The target is a MarR family transcriptional regulator from Pseudomonadota: MSQDAHDQVLITLRRIIQAIDIHSRSLKKKSGLTTPQLLIMQAISKLGVVPIRALATQVNLSQATVTTIIDRLEAHGLVSRERSQEDKRKVHALLTDKGRQLLEQAPEPMQAHFVSRFKELQEWEKGMLVASLQRLADLMDAPDADDTFLTDEPERPQF

The starting design is a 64-residue minibinder: SFFSPFNFFERFYILYLRLRFGGNVDAKIEFLSSFVNSEDEFERDWADVLLDRLRRYRRRRRRQ

Folding the sequences together gives this model.
Amino acid sequence: MSQDAHDQVLITLRRIIQAIDIHSRSLKKKSGLTTPQLLIMQAISKLGVVPIRALATQVNLSQATVTTIIDRLEAHGLVSRERSQEDKRKVHALLTDKGRQLLEQAPEPMQAHFVSRFKELQEWEKGMLVASLQRLADLMDAPDADDTFLTDEPERPQF
Amino acid sequence: SFFSPFNFFERFYILYLRLRFGGNVDAKIEFLSSFVNSEDEFERDWADVLLDRLRRYRRRRRRQ
């Protein structure tokens, strides 16, 4: 019986992931962007002209990973790089005109659609879903994103 | 924060991996590594994001 419950949770999570993937692939057909690409572009738009390191901190990814996604965005002509005139060791990511136009026309990420439908649920349904997901995360020893816990600042090099 | 949407989506993927592989972080990393060269750009981007999280987690665990 408990083993059946484990299987049911796993199956349900697979269905949730599939729904997220279907919606994200629909977004890609409409905008040409994967969800990680869209989120990086939104961060660039919001922060303005900042070094890639500041962008990586903002989205909580390593610089290497952000650079990989920026490479893909640059290949699509949506982002460009330039060196700072004040510190040529720093590389800034900028939206191109194509990137800015695409981002303005892009629909909200899947969260907007989910939130709209979630708001239509009864209060007891909302409470049950939130509590279940939080408890499941705790049981799996999955820490919530905590910048203090996730970042090891004392080991960063000083310039 | 508004930029935490990565945390929202990735929690479901991380939960799925933990149910499938338990606490075996190396198995999760091996599984995701098979997608980093996928023909599907969606799979590549998410694999890179999730691997970034799991490798960071593995480093913290090794310190403990």

The site has two main parts. Binder helix 1 lies along a largely hydrophobic surface that includes target Leu13, Ile17, Ile20, Phe114 and Met140. Binder helix 3 meets a more polar region around target Thr34, Gln37, Asn60, Ser62 and Arg72. All structures and binding effects described here come from computation, not measurement.

## Variant 1: Phe42 and Asp45

Carrying leucine in place of Phe42 and serine in place of Asp45, the binder is predicted to bind less well than the starting design. Phe42 rests against target Asp21, Ser24 and Arg25, while Asp45 hydrogen-bonds to target Thr34 and Gln37 and forms a salt bridge with Arg72. Serine cannot supply that charge, but the variant has no reliable pose and the two effects cannot be separated.

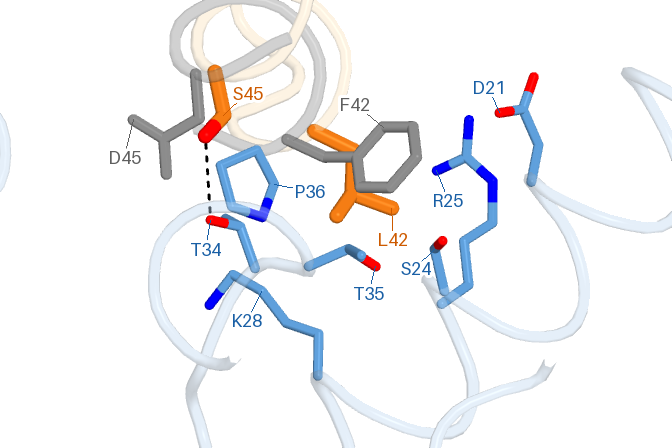
Leucine in place of Phe42 and serine in place of Asp45, with old side chains gray, new ones orange, and target residues including Arg25 and Thr34 blue. Each close-up shows one of several predicted models, with close polar atoms joined by dashes; only those that persist from model to model count as bonds in the text.

## Variant 2: Asp45

With glutamate in place of Asp45, predicted binding is greatly diminished. No dependable pose emerges to show the new contacts. Glutamate keeps the charge but adds a methylene, which suggests that the network with target Thr34, Gln37 and Arg72 needs a carboxylate at aspartate's reach.

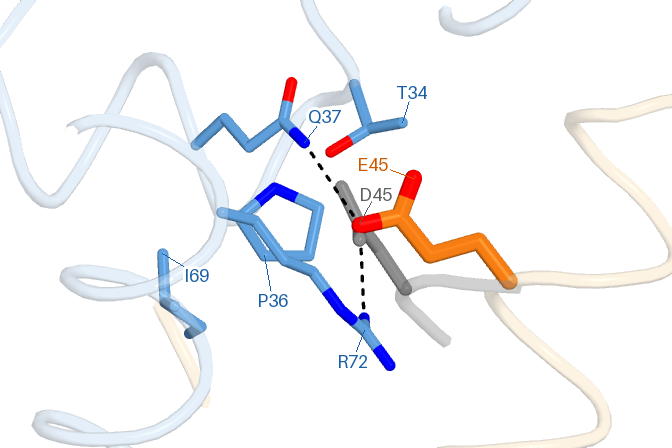
Glutamate in place of Asp45, with target Thr34, Gln37 and Arg72.

## Variant 3: Glu41 and Arg56

The variant with threonine in place of Glu41 and tyrosine in place of Arg56 is expected to bind less avidly than the current lead, still the starting design. Threonine keeps contact with target Thr34 but loses the hydrogen bonds to Gln37 and His76. Tyrosine gives up a hydrogen bond to target Asn60 and packing against Leu61. Either set of losses could be responsible.

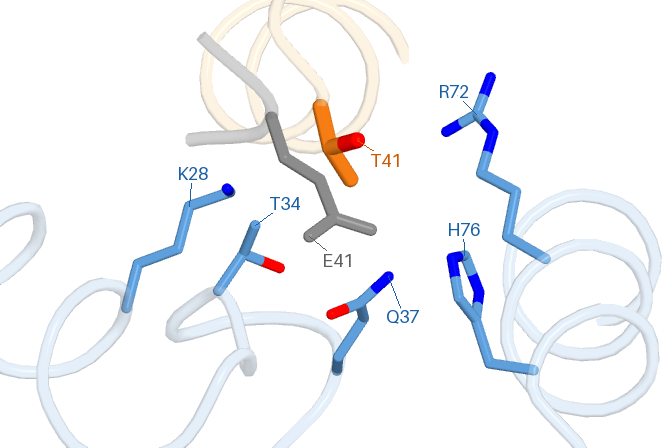
Threonine in place of Glu41, with target Thr34, Gln37 and His76.

## Variant 4: Phe6

Predicted affinity goes up with methionine in place of Phe6, and this variant becomes the current lead. The phenylalanine contacts target Pro36, Leu39, Ile40, Val59 and Leu61, whereas methionine only grazes Gln111, so local packing does not explain the gain. The benefit may come from a shift in pose, which brings binder Tyr13 and Phe35 against target Phe159 and pairs binder Glu41 with target Lys28.

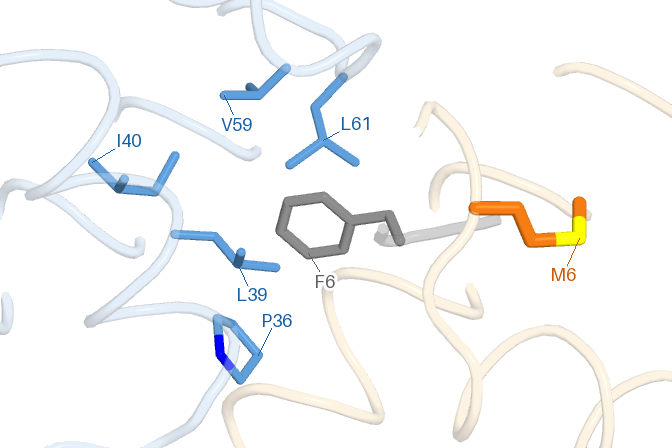
Methionine in place of Phe6, with target Pro36, Leu39 and Leu61.

## Variant 5: Arg18 and Phe42

Alanine in place of Arg18, together with valine in place of Phe42, is expected to raise affinity, and both mutations are carried forward. Alanine gives up arginine's bonds to target Met140 and Asp141. Valine keeps contact with target Arg25 and trades Asp21, Ser24 and Phe159 for Lys28. As the binder resettles, its Phe2 and Phe12 meet target Leu133, and its Phe3 meets target Phe118. This hydrophobic packing may outweigh the losses, though neither mutation can be credited alone.

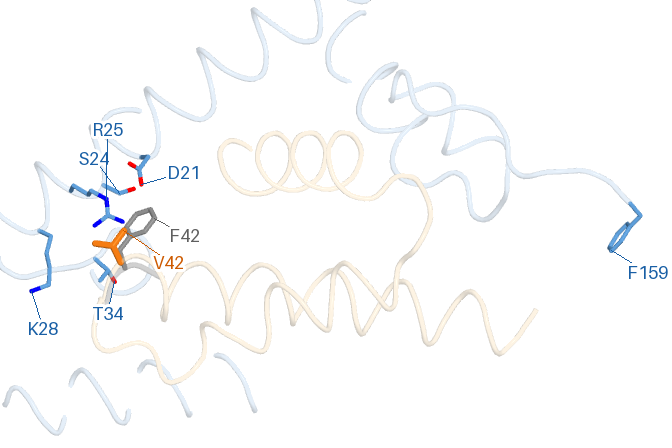
Valine in place of Phe42, with target Asp21, Arg25 and Lys28.

## Variant 6: Arg60

With tyrosine in place of Arg60, the modelled grip is no tighter or looser than before, so the lead stands. Arginine has no steady partner in the current lead, and tyrosine merely brushes target Thr148 and Phe149, apparently too lightly to matter.

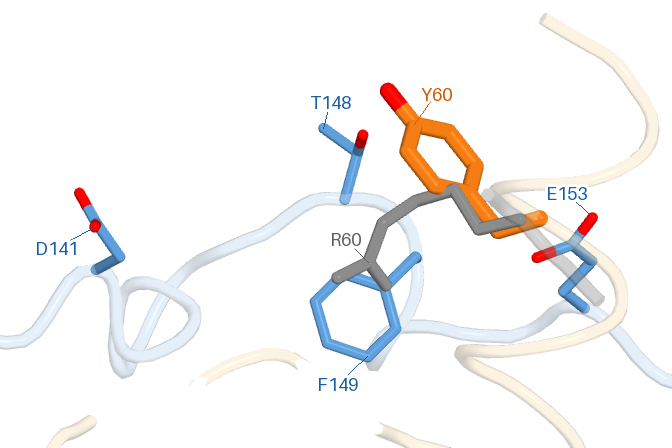
Tyrosine in place of Arg60, with target Thr148 and Phe149.

## Variant 7: Phe3

Carrying leucine in place of Phe3, the binder is essentially unchanged in predicted binding, and the mutation is not kept. The aromatic ring in this loop touches target Phe114, Phe118, Val130 and Leu133, while leucine, in a shifted pose, reaches only Val115. A well-packed side chain is not necessarily an essential one.

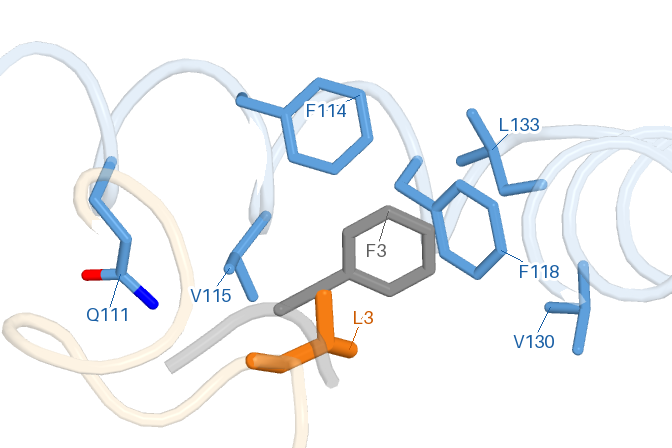
Leucine in place of Phe3, with target Phe114, Val115 and Phe118.

## Variant 8: Phe2

With leucine in place of Phe2, computed binding is preserved and the lead stays. The pose moves, and the contact with target Leu133 disappears without leucine finding a new partner. That contact probably contributes little.

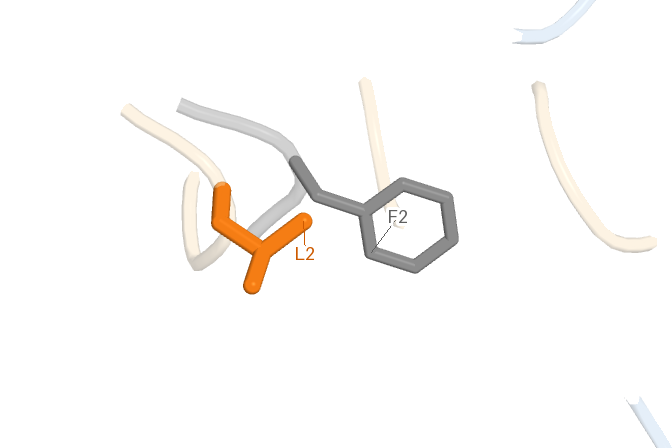
Leucine in place of Phe2, with the old binder laid onto the new pose and no target residue close enough to draw.

## Variant 9: Lys28

The variant with methionine in place of the binder's Lys28 is predicted to bind more avidly than the current lead, and replaces it. This helix 2 lysine makes no stable contact, whereas methionine packs against target Pro143. The pose adjusts so that binder Ile14 also meets that proline, leaving target Met140, and binder Ala18 and Leu19 reach target Ala142 and Met140, respectively. An uncharged, flexible side chain plausibly completes a hydrophobic patch around this target loop.

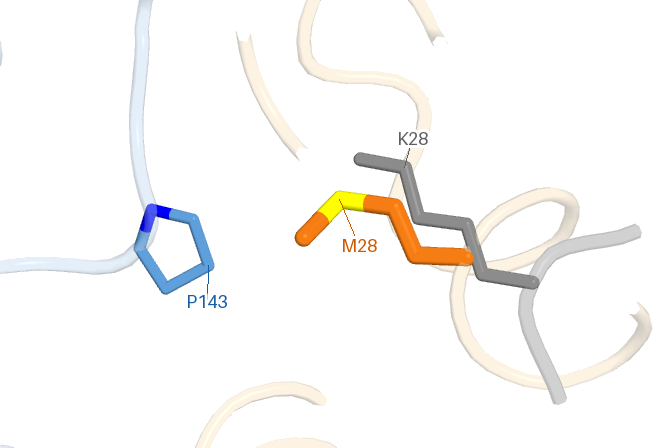
Methionine in place of binder Lys28, with target Pro143.

## Variant 10: Phe3

Predicted affinity stays about the same with asparagine in place of Phe3, and the lead is retained. Packing against target Phe114, Val115 and Phe118 is lost, while binder Arg53 gains a contact with target Phe149. As with leucine, the result suggests that this ring is dispensable.

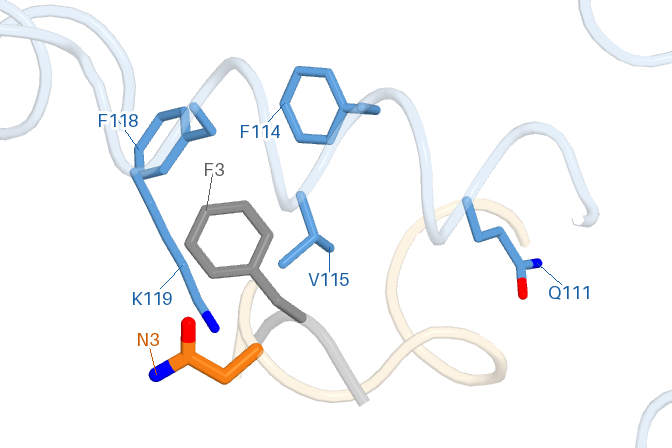
Asparagine in place of Phe3, with target Phe114, Val115 and Phe118.

## Variant 11: Leu19

Phenylalanine in place of Leu19 is expected to leave affinity intact, and is not adopted. Leucine, in helix 1, contacts target Leu10 and Met140, and the larger ring adds His6, Val9 and Leu13. However, binder Tyr16 loses its hydrogen bond to target Arg14, which may cancel the extra packing.

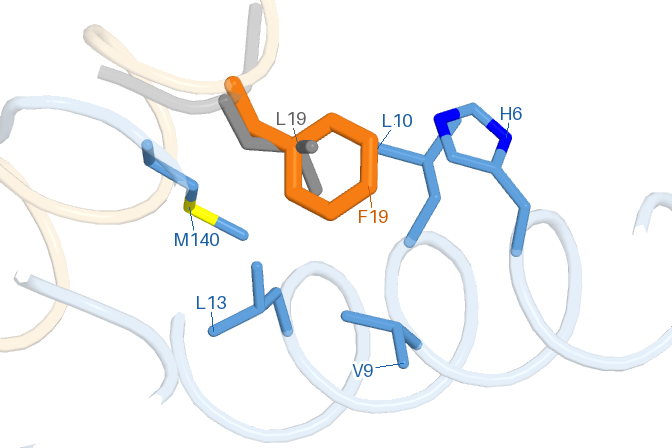
Phenylalanine in place of Leu19, with target Leu10, Leu13 and Met140.

## Variant 12: Tyr13

With isoleucine in place of Tyr13, the predicted grip is about as tight as before, and the lead stands. Isoleucine still touches target Ile17 but no longer Ile20. A smaller hydrophobic side chain seems sufficient at this helix 1 position.

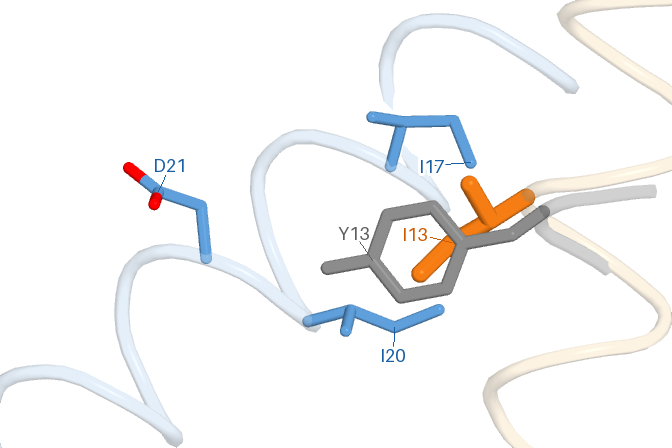
Isoleucine in place of Tyr13, with target Ile17, Ile20 and Asp21.

## Variant 13: Pro5

Carrying tyrosine in place of Pro5, the binder is modelled to bind about as well as the current lead, which remains in place. Tyrosine keeps contact with target Gln111 and exchanges Leu39 for Val115, apparently an even trade near the start of helix 1.

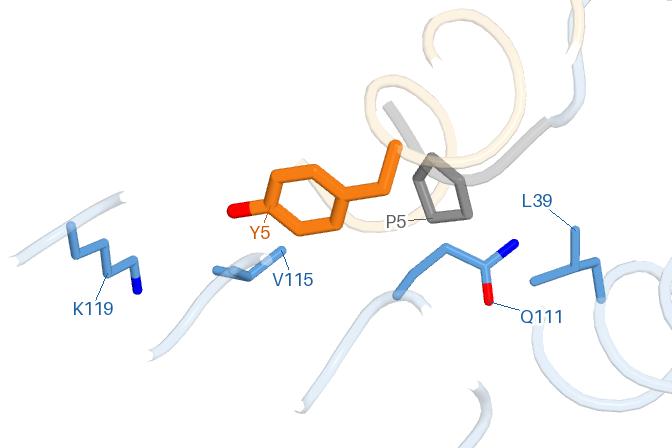
Tyrosine in place of Pro5, with target Leu39, Gln111 and Val115.

## Variant 14: Leu19 and Gly22

With histidine in place of Leu19 and leucine in place of Gly22, predicted binding is diminished, and both are dropped. Neither new residue holds a target contact, so packing against target Leu10 and Met140 is lost, and the pose shifts. Polar histidine may suit this patch less well than leucine or phenylalanine, or the loop may need glycine's backbone freedom. This variant cannot distinguish the two.

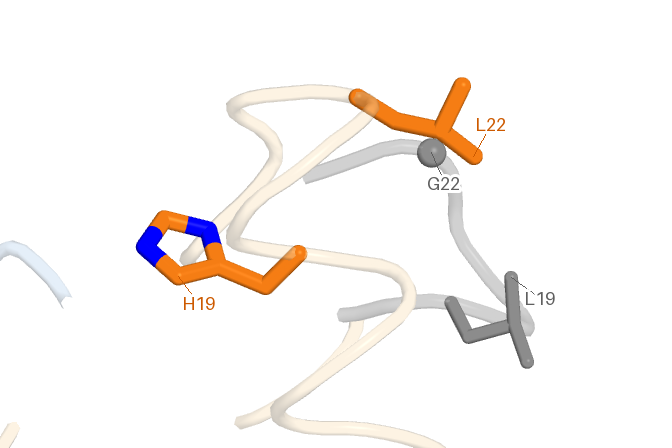
Histidine in place of Leu19 and leucine in place of Gly22, with the old binder laid onto the new pose and no target residue close enough to draw.

## Variant 15: Gln64

The variant with phenylalanine in place of Gln64 is expected to bind about as well as the current lead, and is not kept. Neither side chain engages the target steadily from the binder's C-terminus, so the ring presumably has nothing to add.

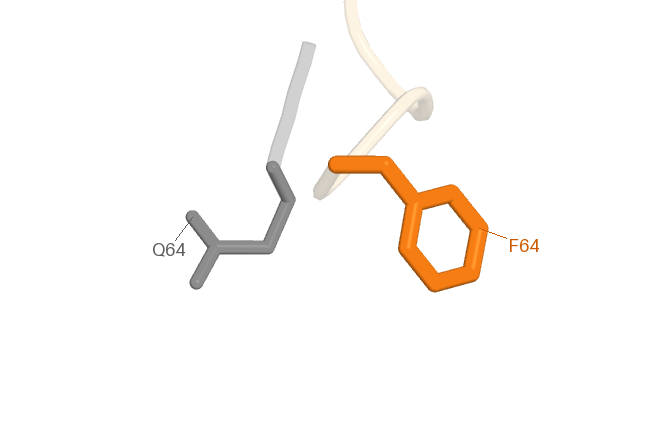
Phenylalanine in place of Gln64, with the old binder laid onto the new pose and no target residue near enough to show.

## Variant 16: Arg44

Predicted affinity goes down with aspartate in place of Arg44, so arginine stays. It lies against target Arg72 despite their like charges, and an acid might seem a better partner. Yet the short aspartate scarcely reaches that residue, binder Glu41 loses its packing against target Lys28, and binder Tyr16 loses its bond to target Arg14. Reach and packing may matter more here than charge.

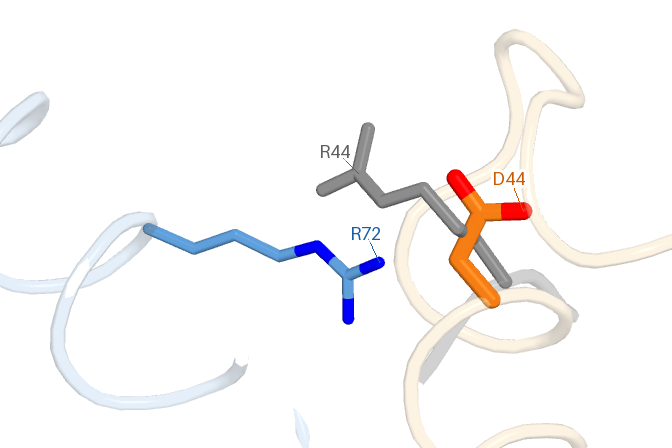
Aspartate in place of Arg44, with target Arg72.

## What the target wants

The best design is variant 9, predicted to bind far better than the start. It has methionine in place of both Phe6 and Lys28, alanine in place of Arg18 and valine in place of Phe42.

Its sequence is: SFFSPMNFFERFYILYLALRFGGNVDAMIEFLSSFVNSEDEVERDWADVLLDRLRRYRRRRRRQ

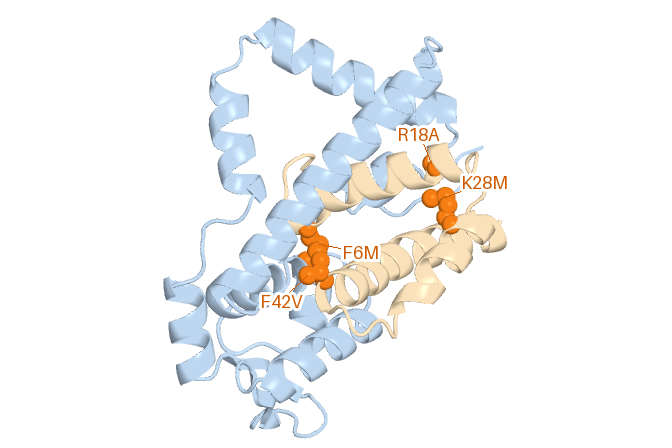
The final complex, with the target pale blue, the binder pale orange and side chains that differ from the start as orange spheres.

The predictions favor a hydrophobic face on helix 1. Binder Phe8, Phe9, Phe12 and Leu15 cover target Phe114, Ile20, Leu133 and Met140, although no variant tests them. Binder Met6 ends up against target Leu39 and Leu61, position 19 accepts leucine or phenylalanine, and methionine at 28 extends the nonpolar surface to target Pro143. Smaller side chains at binder positions 18 and 42 are favored as a pair.

On helix 3, the predictions favor polar side chains of suitable length, above all aspartate at 45 facing target Thr34, Gln37 and Arg72. Arginine is preferred to aspartate at 44, and binder Glu41 and Arg56 appear worth keeping, though they are only tested together. Binder Asp48 and Asp52, both untested, add a salt bridge to target Arg72 and hydrogen bonds to target Ser62 and Thr65, respectively.

The mutations tried at binder positions 2, 3, 5, 13, 60 and 64 make little predicted difference. The changes to avoid are lengthening Asp45, putting a short acid at 44 and, less certainly, removing the charge at 45 or pairing a polar residue at 19 with the loss of Gly22.